The target is a bacterial response regulatory domain-containing protein: MKILIAEDDVMTRVILQEMLSEVGTTHGVENGREAIDVFTRALHDKDPFDLVCLDIMMPELNGQDALVRIRKIEEDMGVIPEYQVKVIMITALSDPENIMKAHVEGRCEAYMTKPVKMNNLLDQIKKLGLVVSYSF

The starting binder is an 83-residue minibinder: MSRREEFEREINLMRRIMRRLARVARNEDEHEDAYEQMQEMLEELREKYVGDSEFREEFERFKREFYRFFRRLLRALRRAARQ

Co-folded model of the target and the binder:
């Protein structure tokens, strides 16, 4: 499983990368613009990501806007819904407006609140239909 | 995966995170953020395993390692900030 992690906070990004390295190969970026660039390059190279974890509050381009752009890129490249990347949005509990906006507009599959717990993360990955196989 | 293997894997995950934090943490705010998130992970580990006597001593040993790590990291960051 190939995983993109977009999180501007270095501590949270480290924790997420180590958690998700248990189930796949991770690529960490610090903002929404980098997330789009890396995602797009992977899609063009025919080695797409299976999962994208997006923090909502990022500099340059926030996670909700990044998701909208990612979905547009997939649509423009003819990626049908069944093959579109699975997206988990990560948010602070104090951001209910952004939770509702991303759910209605962004077409993300799941939300998680900070702090991210390993068992909750694995449960969301399973609910998305992704195969959880521990990397040894 | 056996319950023993799972326990060891979760302990080693936390150790990997701690080692990376030692290299990347820059200030007290980053330390506090990491500490709070890692305390949640430690409590989850306790809830999952400490009820079983097989893991209790090993968990308590790791718990001491965990708190020692964060105390040392905080002291190092405070010293760096005064320079």
């Amino acid at each position: 499983m190939k995983i993109l992690i977009a999180e501007d906070d270095v501590m949270t990004r480290v924790i997420l990368q180590e958690m998700l390295s248990e189930v796949g190969t991770t690529h960490g970026v610090e903002n929404g613009r980098e997330a789009i660039d890396v995602f797009t390059r992977a899609l063009h190279d025919k080695d797409p990501f299976d999962l994208v974890c997006l923090d909502i509050m990022m500099p340059e381009l926030n996670g909700q806007d990044a998701l909208v752009r990612i979905r547009k890129i997939e649509e423009d490249m003819g990626v049908i819904p069944e093959y579109q990347v699975k997206v988990i949005m990560i948010t602070a509990l104090s951001d209910p407006e952004n939770i509702m906006k991303a759910h209605v507009e962004g077409r993300c599959e799941a939300y998680m609140t900070k702090p991210v717990k390993m068992n909750n993360l694995l449960d969301q990955i399973k609910k998305l239909g992704l195969v959880v196989s521990y990397s040894f | 995966m056996s319950r023993r293997e799972e326990f060891e894997r979760e302990i080693n995950l936390m150790r990997r995170i701690m080692r990376r934090l030692a290299r990347v943490a820059r200030n007290e705010d980053e330390h506090e953020d990491a500490y709070e998130q890692m305390q949640e992970m430690l409590e989850e580990l306790r809830e999952k395993y400490v009820g079983d006597s097989e893991f209790r001593e090993e968990f308590e040993r790791f718990k001491r390692e965990f708190y020692r790590f964060f105390r040392r990291l905080l002291r190092a960051l405070r010293r760096a900030a005064r320079q």

The site centres on a target helix that presents nonpolar M11, V14, I15 and M19 beside acidic E18 and E22, with D9 just before it. The target's P115 to N120 stretch and its tail, Y134 to F136, complete the surface, which the binder meets mainly with helices 1 and 2. All structures and outcomes here come from comparing computed models, not from measurement. Each candidate is one mutation of the parent, the best design so far.

L13, in binder helix 1, rests against target E18 and M19. Is L13->A predicted to make the binder less effective?

Result: Yes, less effective in the model, so the parent stays. Alanine only grazes target E22, and is probably too short to fill the space leucine occupies.

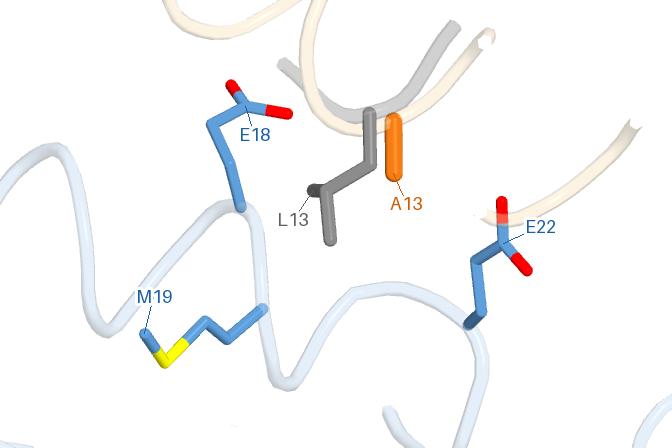
L13->A beside target E18, M19 and E22, with the old side chain gray, the new one orange and target residues blue. Each close-up shows one of several predicted models, with close polar atoms joined by dashes; the description keeps to bonds found in a majority of the models.

E40, in binder helix 2, touches target P115 and forms a salt bridge with K117. Would the E40->D candidate lose grip?

Result: No, its predicted grip stays about the same, and the parent is kept. The shorter aspartate has no lasting target contact, and binder M41 leaves target M19, which suggests these contacts are dispensable here.

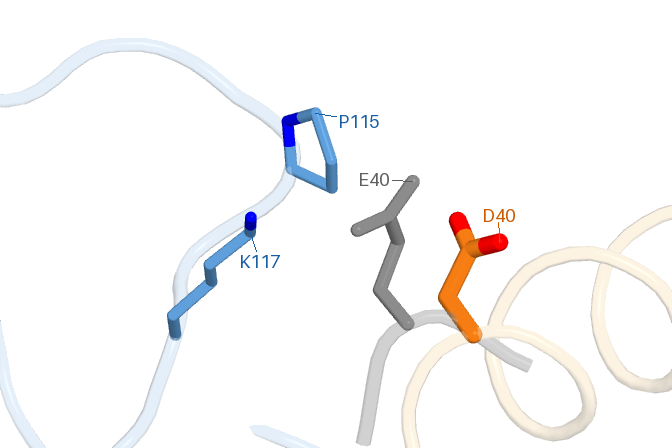
E40->D with target P115 and K117.

R16, in binder helix 1, pairs its positive charge with target E18 and E22. How would R16->Y affect the bound state?

Result: The modelled bound state is greatly destabilised, and the mutation is dropped. The binder can no longer be placed reliably, plausibly because neutral tyrosine cannot replace the salt bridges to this acidic patch.

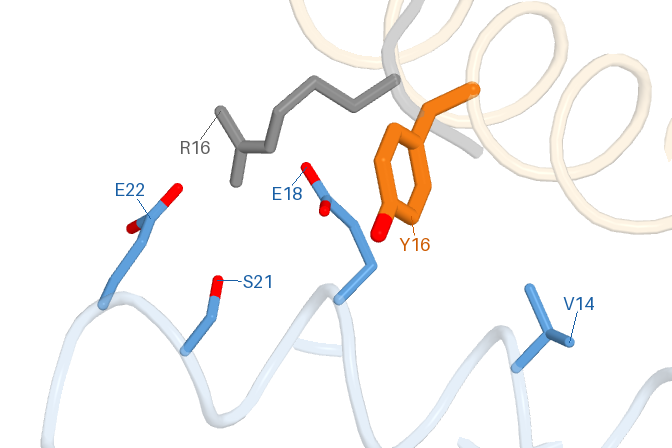
R16->Y with target V14, E18, S21 and E22.

D33, in binder helix 2, sits near another acid, target D9. Would swapping the parent for the D33->T candidate improve the design?

Result: Yes, a predicted improvement, and it becomes the parent. Threonine lies against target M11. Binder R16 also settles onto target E18, while binder Q37 loses its hydrogen bond to target T12. Trading charge repulsion for nonpolar contact is the likely benefit.

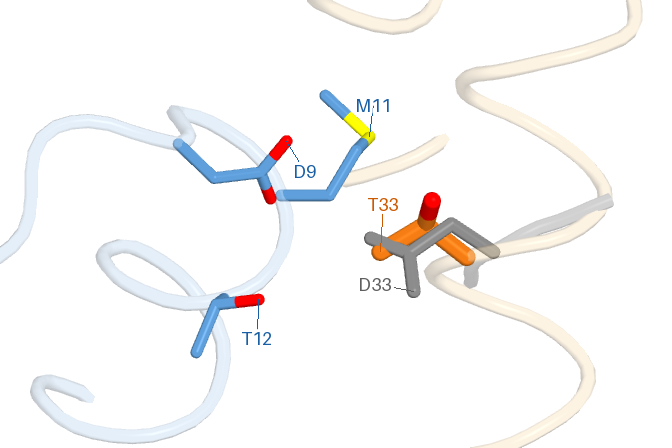
D33->T with target D9, M11 and T12.

E30, a turn earlier in binder helix 2, leans on target M11. Would E30->D be expected to mature affinity?

Result: Yes, predicted affinity rises greatly, and the mutation is carried forward. Aspartate still touches target M11, but brings its charge near target D9. That would ordinarily be unfavourable, so the contacts do not explain the gain.

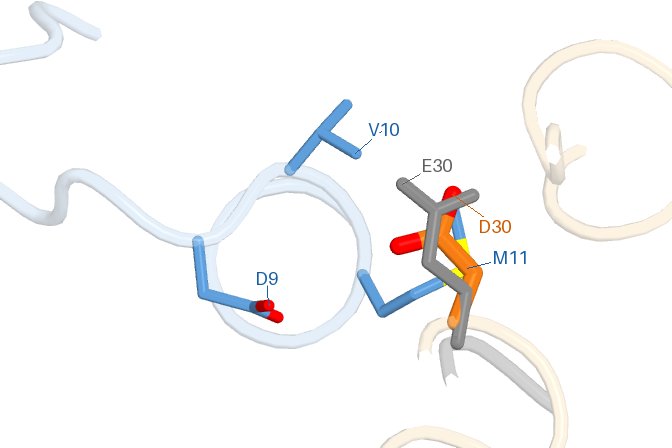
E30->D with target D9, V10 and M11.

In this parent, E44 of binder helix 2 contacts target K117 and M118 and hydrogen-bonds to the backbone of M118 and N119. Does E44->I disrupt the modelled association?

Result: Yes, predicted association suffers, and the parent stands. Isoleucine touches only target K117, and binder Q37 shifts its hydrogen bond from the target's V116 backbone to T12. The likely cost is that a hydrocarbon side chain cannot accept hydrogen bonds.

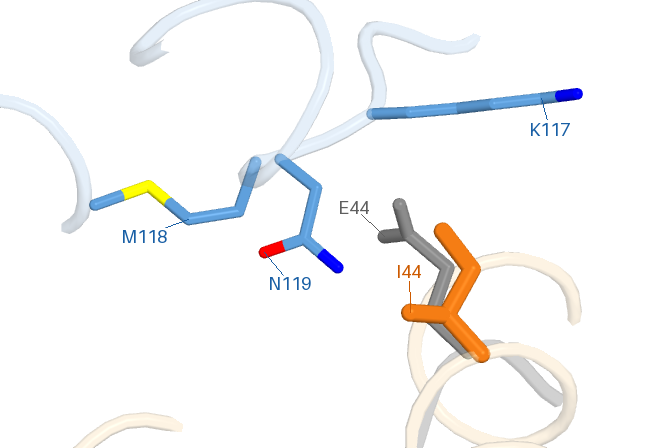
E44->I with target K117, M118 and N119.

R20, in binder helix 1, covers target V14 and E18, with a hydrogen bond to Q17 and a salt bridge to E18. Does R20->H make the binder less effective?

Result: Yes, it is predicted to bind less well, so arginine stays. Histidine keeps target V14 and hydrogen-bonds to E18, but loses Q17 and the salt bridge. New hydrogen bonds from binder R16 to target S21 and the E18 backbone apparently cannot make up for the lost reach and charge.

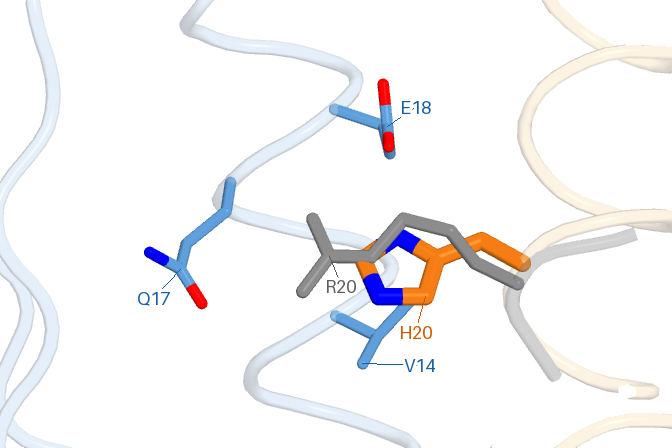
R20->H with target V14, Q17 and E18.

I17, in binder helix 1, nestles against target I15 and E18. Would the I17->V candidate lose grip?

Result: Yes, its computed grip loosens sharply, and it is set aside. Valine touches the same residues, though binder R16 no longer packs against target E18. A snug fit may depend on isoleucine's extra carbon, but the contacts hardly account for so large a loss.

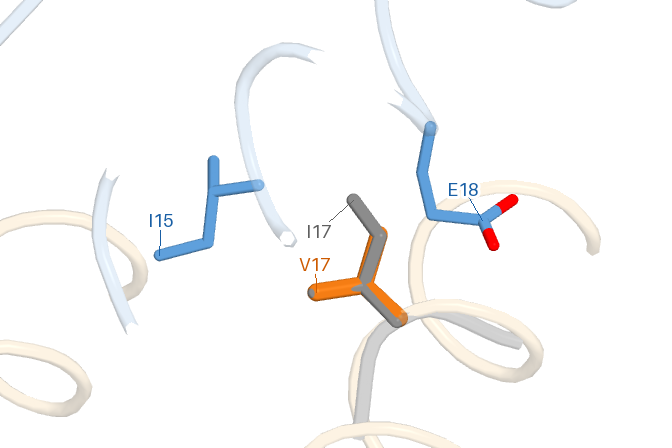
I17->V with target I15 and E18.

G51 lies in a binder loop and makes no consistent contact with the target. What does G51->A do to the bound state?

Result: The predicted bound state is essentially unaltered, and the parent is retained. Alanine also stays clear of the target, so its methyl group presumably has nothing to add.

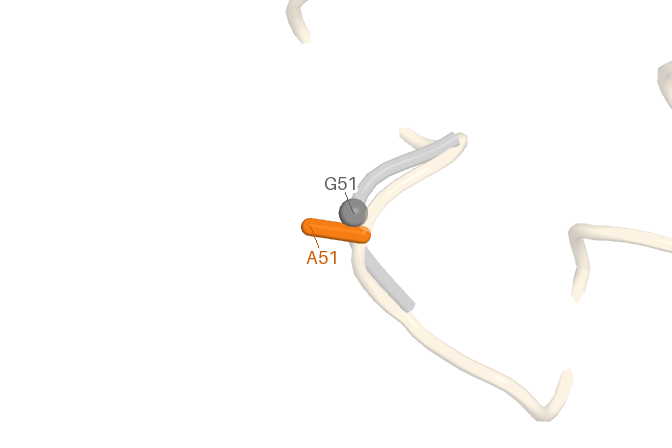
G51->A, with no target residue close enough to draw.

Back in helix 1, binder I17 still meets target I15 and E18. Would the I17->H candidate improve on the parent?

Result: No, it is a large predicted setback and is discarded. The model finds no dependable arrangement for the complex. Taken with valine, the polar ring suggests that this position needs both the shape and the nonpolar character of isoleucine.

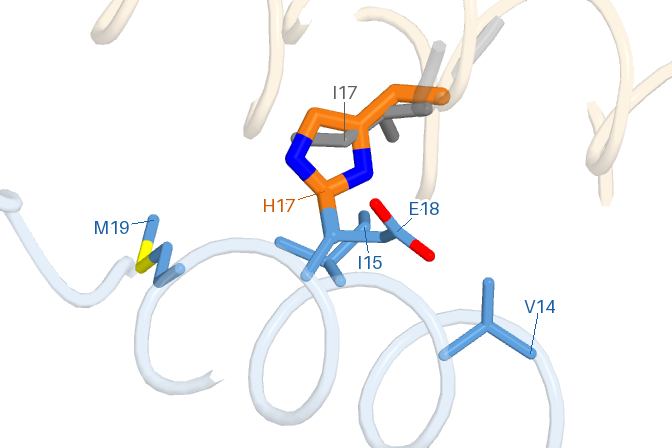
I17->H with target V14, I15, E18 and M19.

Q37, in binder helix 2, lies against target I15 and P115 and hydrogen-bonds to the V116 backbone. Would Q37->G count as affinity-maturing in the model?

Result: No, it erodes predicted affinity, and glutamine stays. Glycine merely brushes target I15 and P115, although binder L13 gains contact with target M118. Losing the packing and hydrogen bond probably matters, and glycine may also weaken the helix.

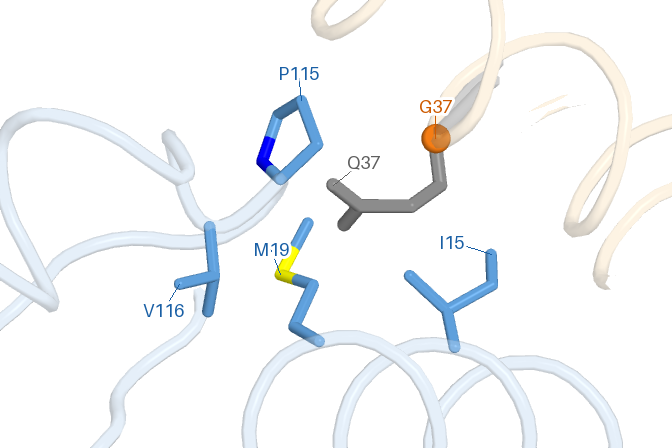
Q37->G with target I15, M19, P115 and V116.

E40 of binder helix 2 now rests on both target P115 and K117, with its salt bridge intact. Does E40->K disrupt association?

Result: Yes, modelled association is weakened, so the parent remains. Lysine keeps only target P115, and binder Q37 trades its bond to the target's V116 backbone for T12. Since aspartate loses the salt bridge without penalty, the likelier problem is positive charge beside target K117.

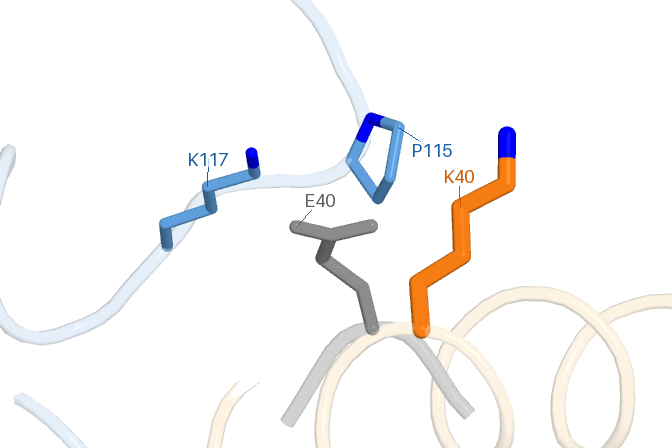
E40->K with target P115 and K117.

One turn along, binder E44 touches target K117 and M118 and bonds to the M118 and N119 backbone. Does E44->R make the binder less effective?

Result: Yes, far less effective by prediction, and it is not kept. Arginine lies against the similarly charged target K117, the backbone bonds vanish, and binder Q37 again loses target V116. Repulsion on top of lost hydrogen bonds may be why it costs more than isoleucine.

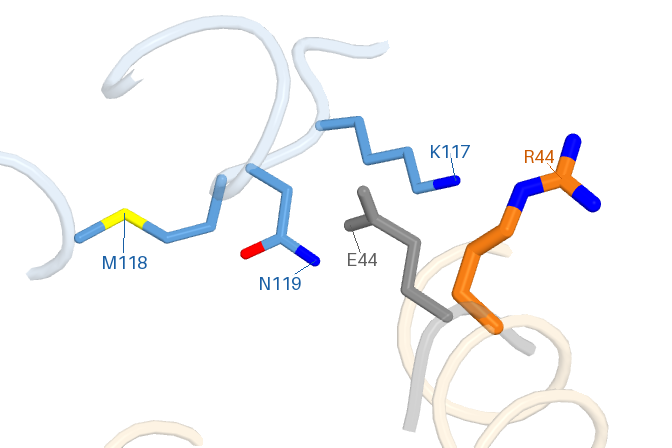
E44->R with target K117, M118 and N119.

E10, in binder helix 1, has no settled contact with the target. Would the E10->F candidate lose grip?

Result: No, its predicted grip tightens, and it becomes the parent. The ring packs against target M118 and F136, probably filling an unused nonpolar patch. Hydrogen bonds also appear from binder R9 to target Y134, binder E44 to target N119, and binder K48 to the target's F136 backbone.

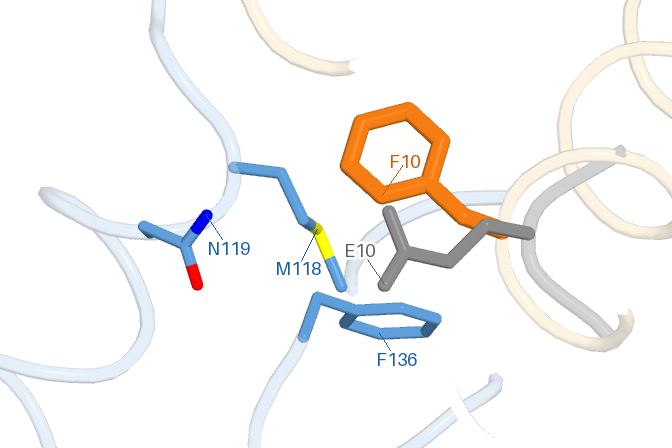
E10->F with target M118, N119 and F136.

In helix 2 of the new parent, Q37 still spans target I15, P115 and the V116 backbone. How would you expect Q37->K to affect the bound state?

Result: The computed bound state is destabilised, and the parent holds. Lysine keeps target I15 and bonds to T12, while binder E47 gains a salt bridge to target K117. As with glycine, giving up the hold on target P115 and V116 is the likely cost.

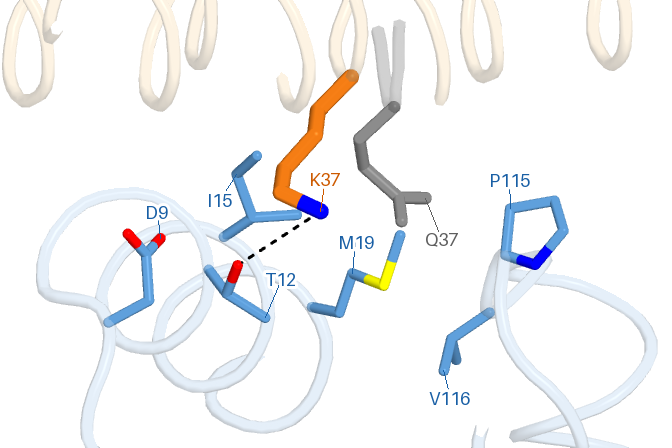
Q37->K with target D9, T12, I15, M19, P115 and V116.

E6, early in binder helix 1, only skims target S135 and F136. Would replacing the parent with the E6->R candidate be an improvement?

Result: No, the prediction is a severe setback, and glutamate is retained. No trustworthy bound structure emerges. The reversed charge might repel binder R9 on the same helix, but such faint target contacts leave the outcome unexplained.

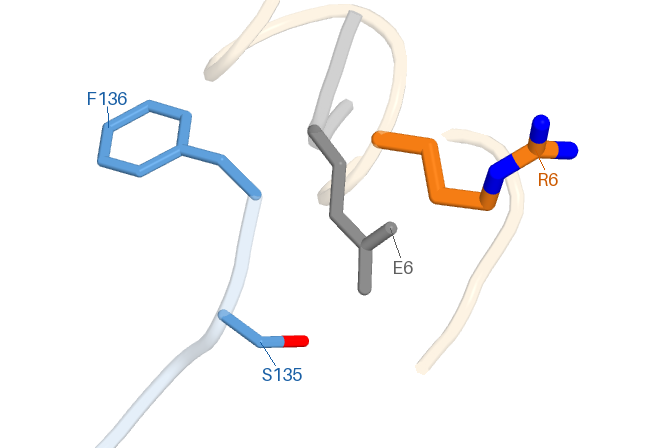
E6->R laid onto the parent's pose, with target S135 and F136.

Binder E40, in helix 2, continues to touch target P115 and pair with K117. Is E40->T expected to mature affinity?

Result: No, predicted affinity stays about flat, and the parent is unchanged. Threonine touches both residues without a salt bridge, again suggesting that negative charge is optional here.

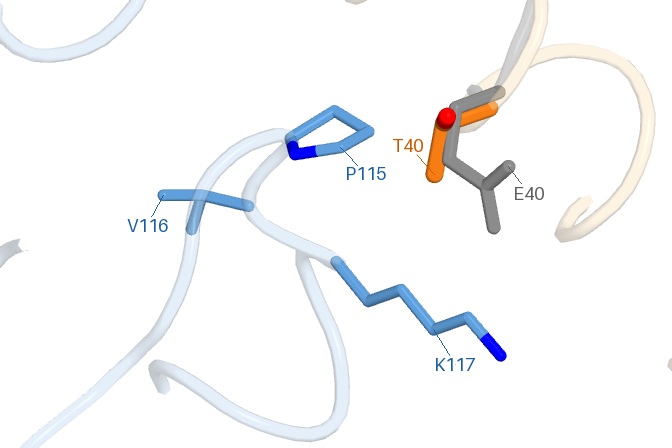
E40->T with target P115, V116 and K117.

L21, in binder helix 1, sits among target M11, V14 and I15. Does L21->K disrupt association?

Result: Yes, predicted association is badly disrupted, and leucine stays. Lysine touches target M11 and bonds to its backbone but abandons V14 and I15, and binder A25 loses target M11. A charged side chain probably suits this greasy patch poorly.

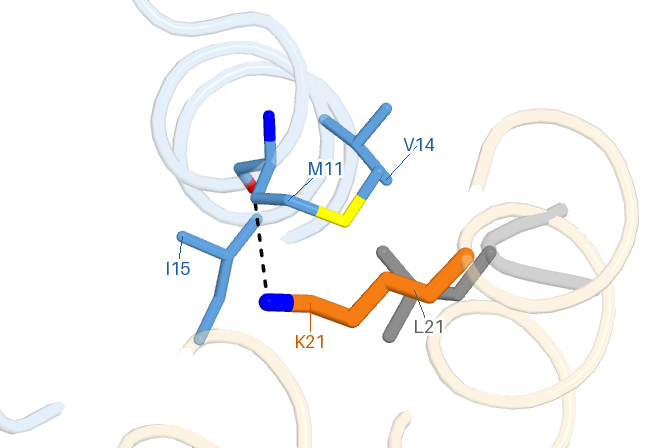
L21->K with target M11, V14 and I15.

The best design carries D33->T, E30->D and E10->F, has a confidently modelled interface, and is predicted to bind far better than the start: MSRREEFERFINLMRRIMRRLARVARNEDDHETAYEQMQEMLEELREKYVGDSEFREEFERFKREFYRFFRRLLRALRRAARQ

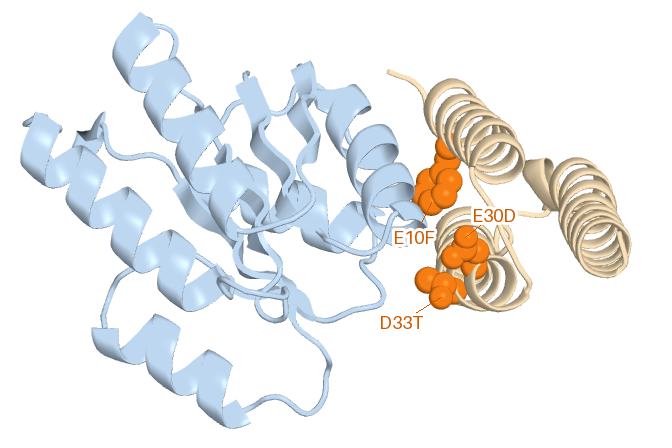
The final complex, with the target pale blue, the binder pale orange and side chains that differ from the start as orange spheres.

For this target, the predictions favour a binder whose helix 1 lays well-fitted nonpolar side chains, L13, I17 and L21, along the target's M11 to M19 stretch, with aromatic F10 reaching target M118 and F136. Beside them, long, positive R16 and R20 complement the acidic patch of target E18 and E22. On binder helix 2, they favour Q37 and E44, polar side chains able to hydrogen-bond to the target backbone at V116, M118 and N119, along with neutral T33 and short D30 against target M11.

Binder position 40 tolerates aspartate or threonine, and loop position 51 tolerates alanine. The models argue against shrinking the binder's nonpolar anchors or making them polar, replacing R16 or R20 with ring side chains, giving up the hydrogen bonds to the target backbone, and placing positive charge at binder positions 6, 21, 37, 40 or 44.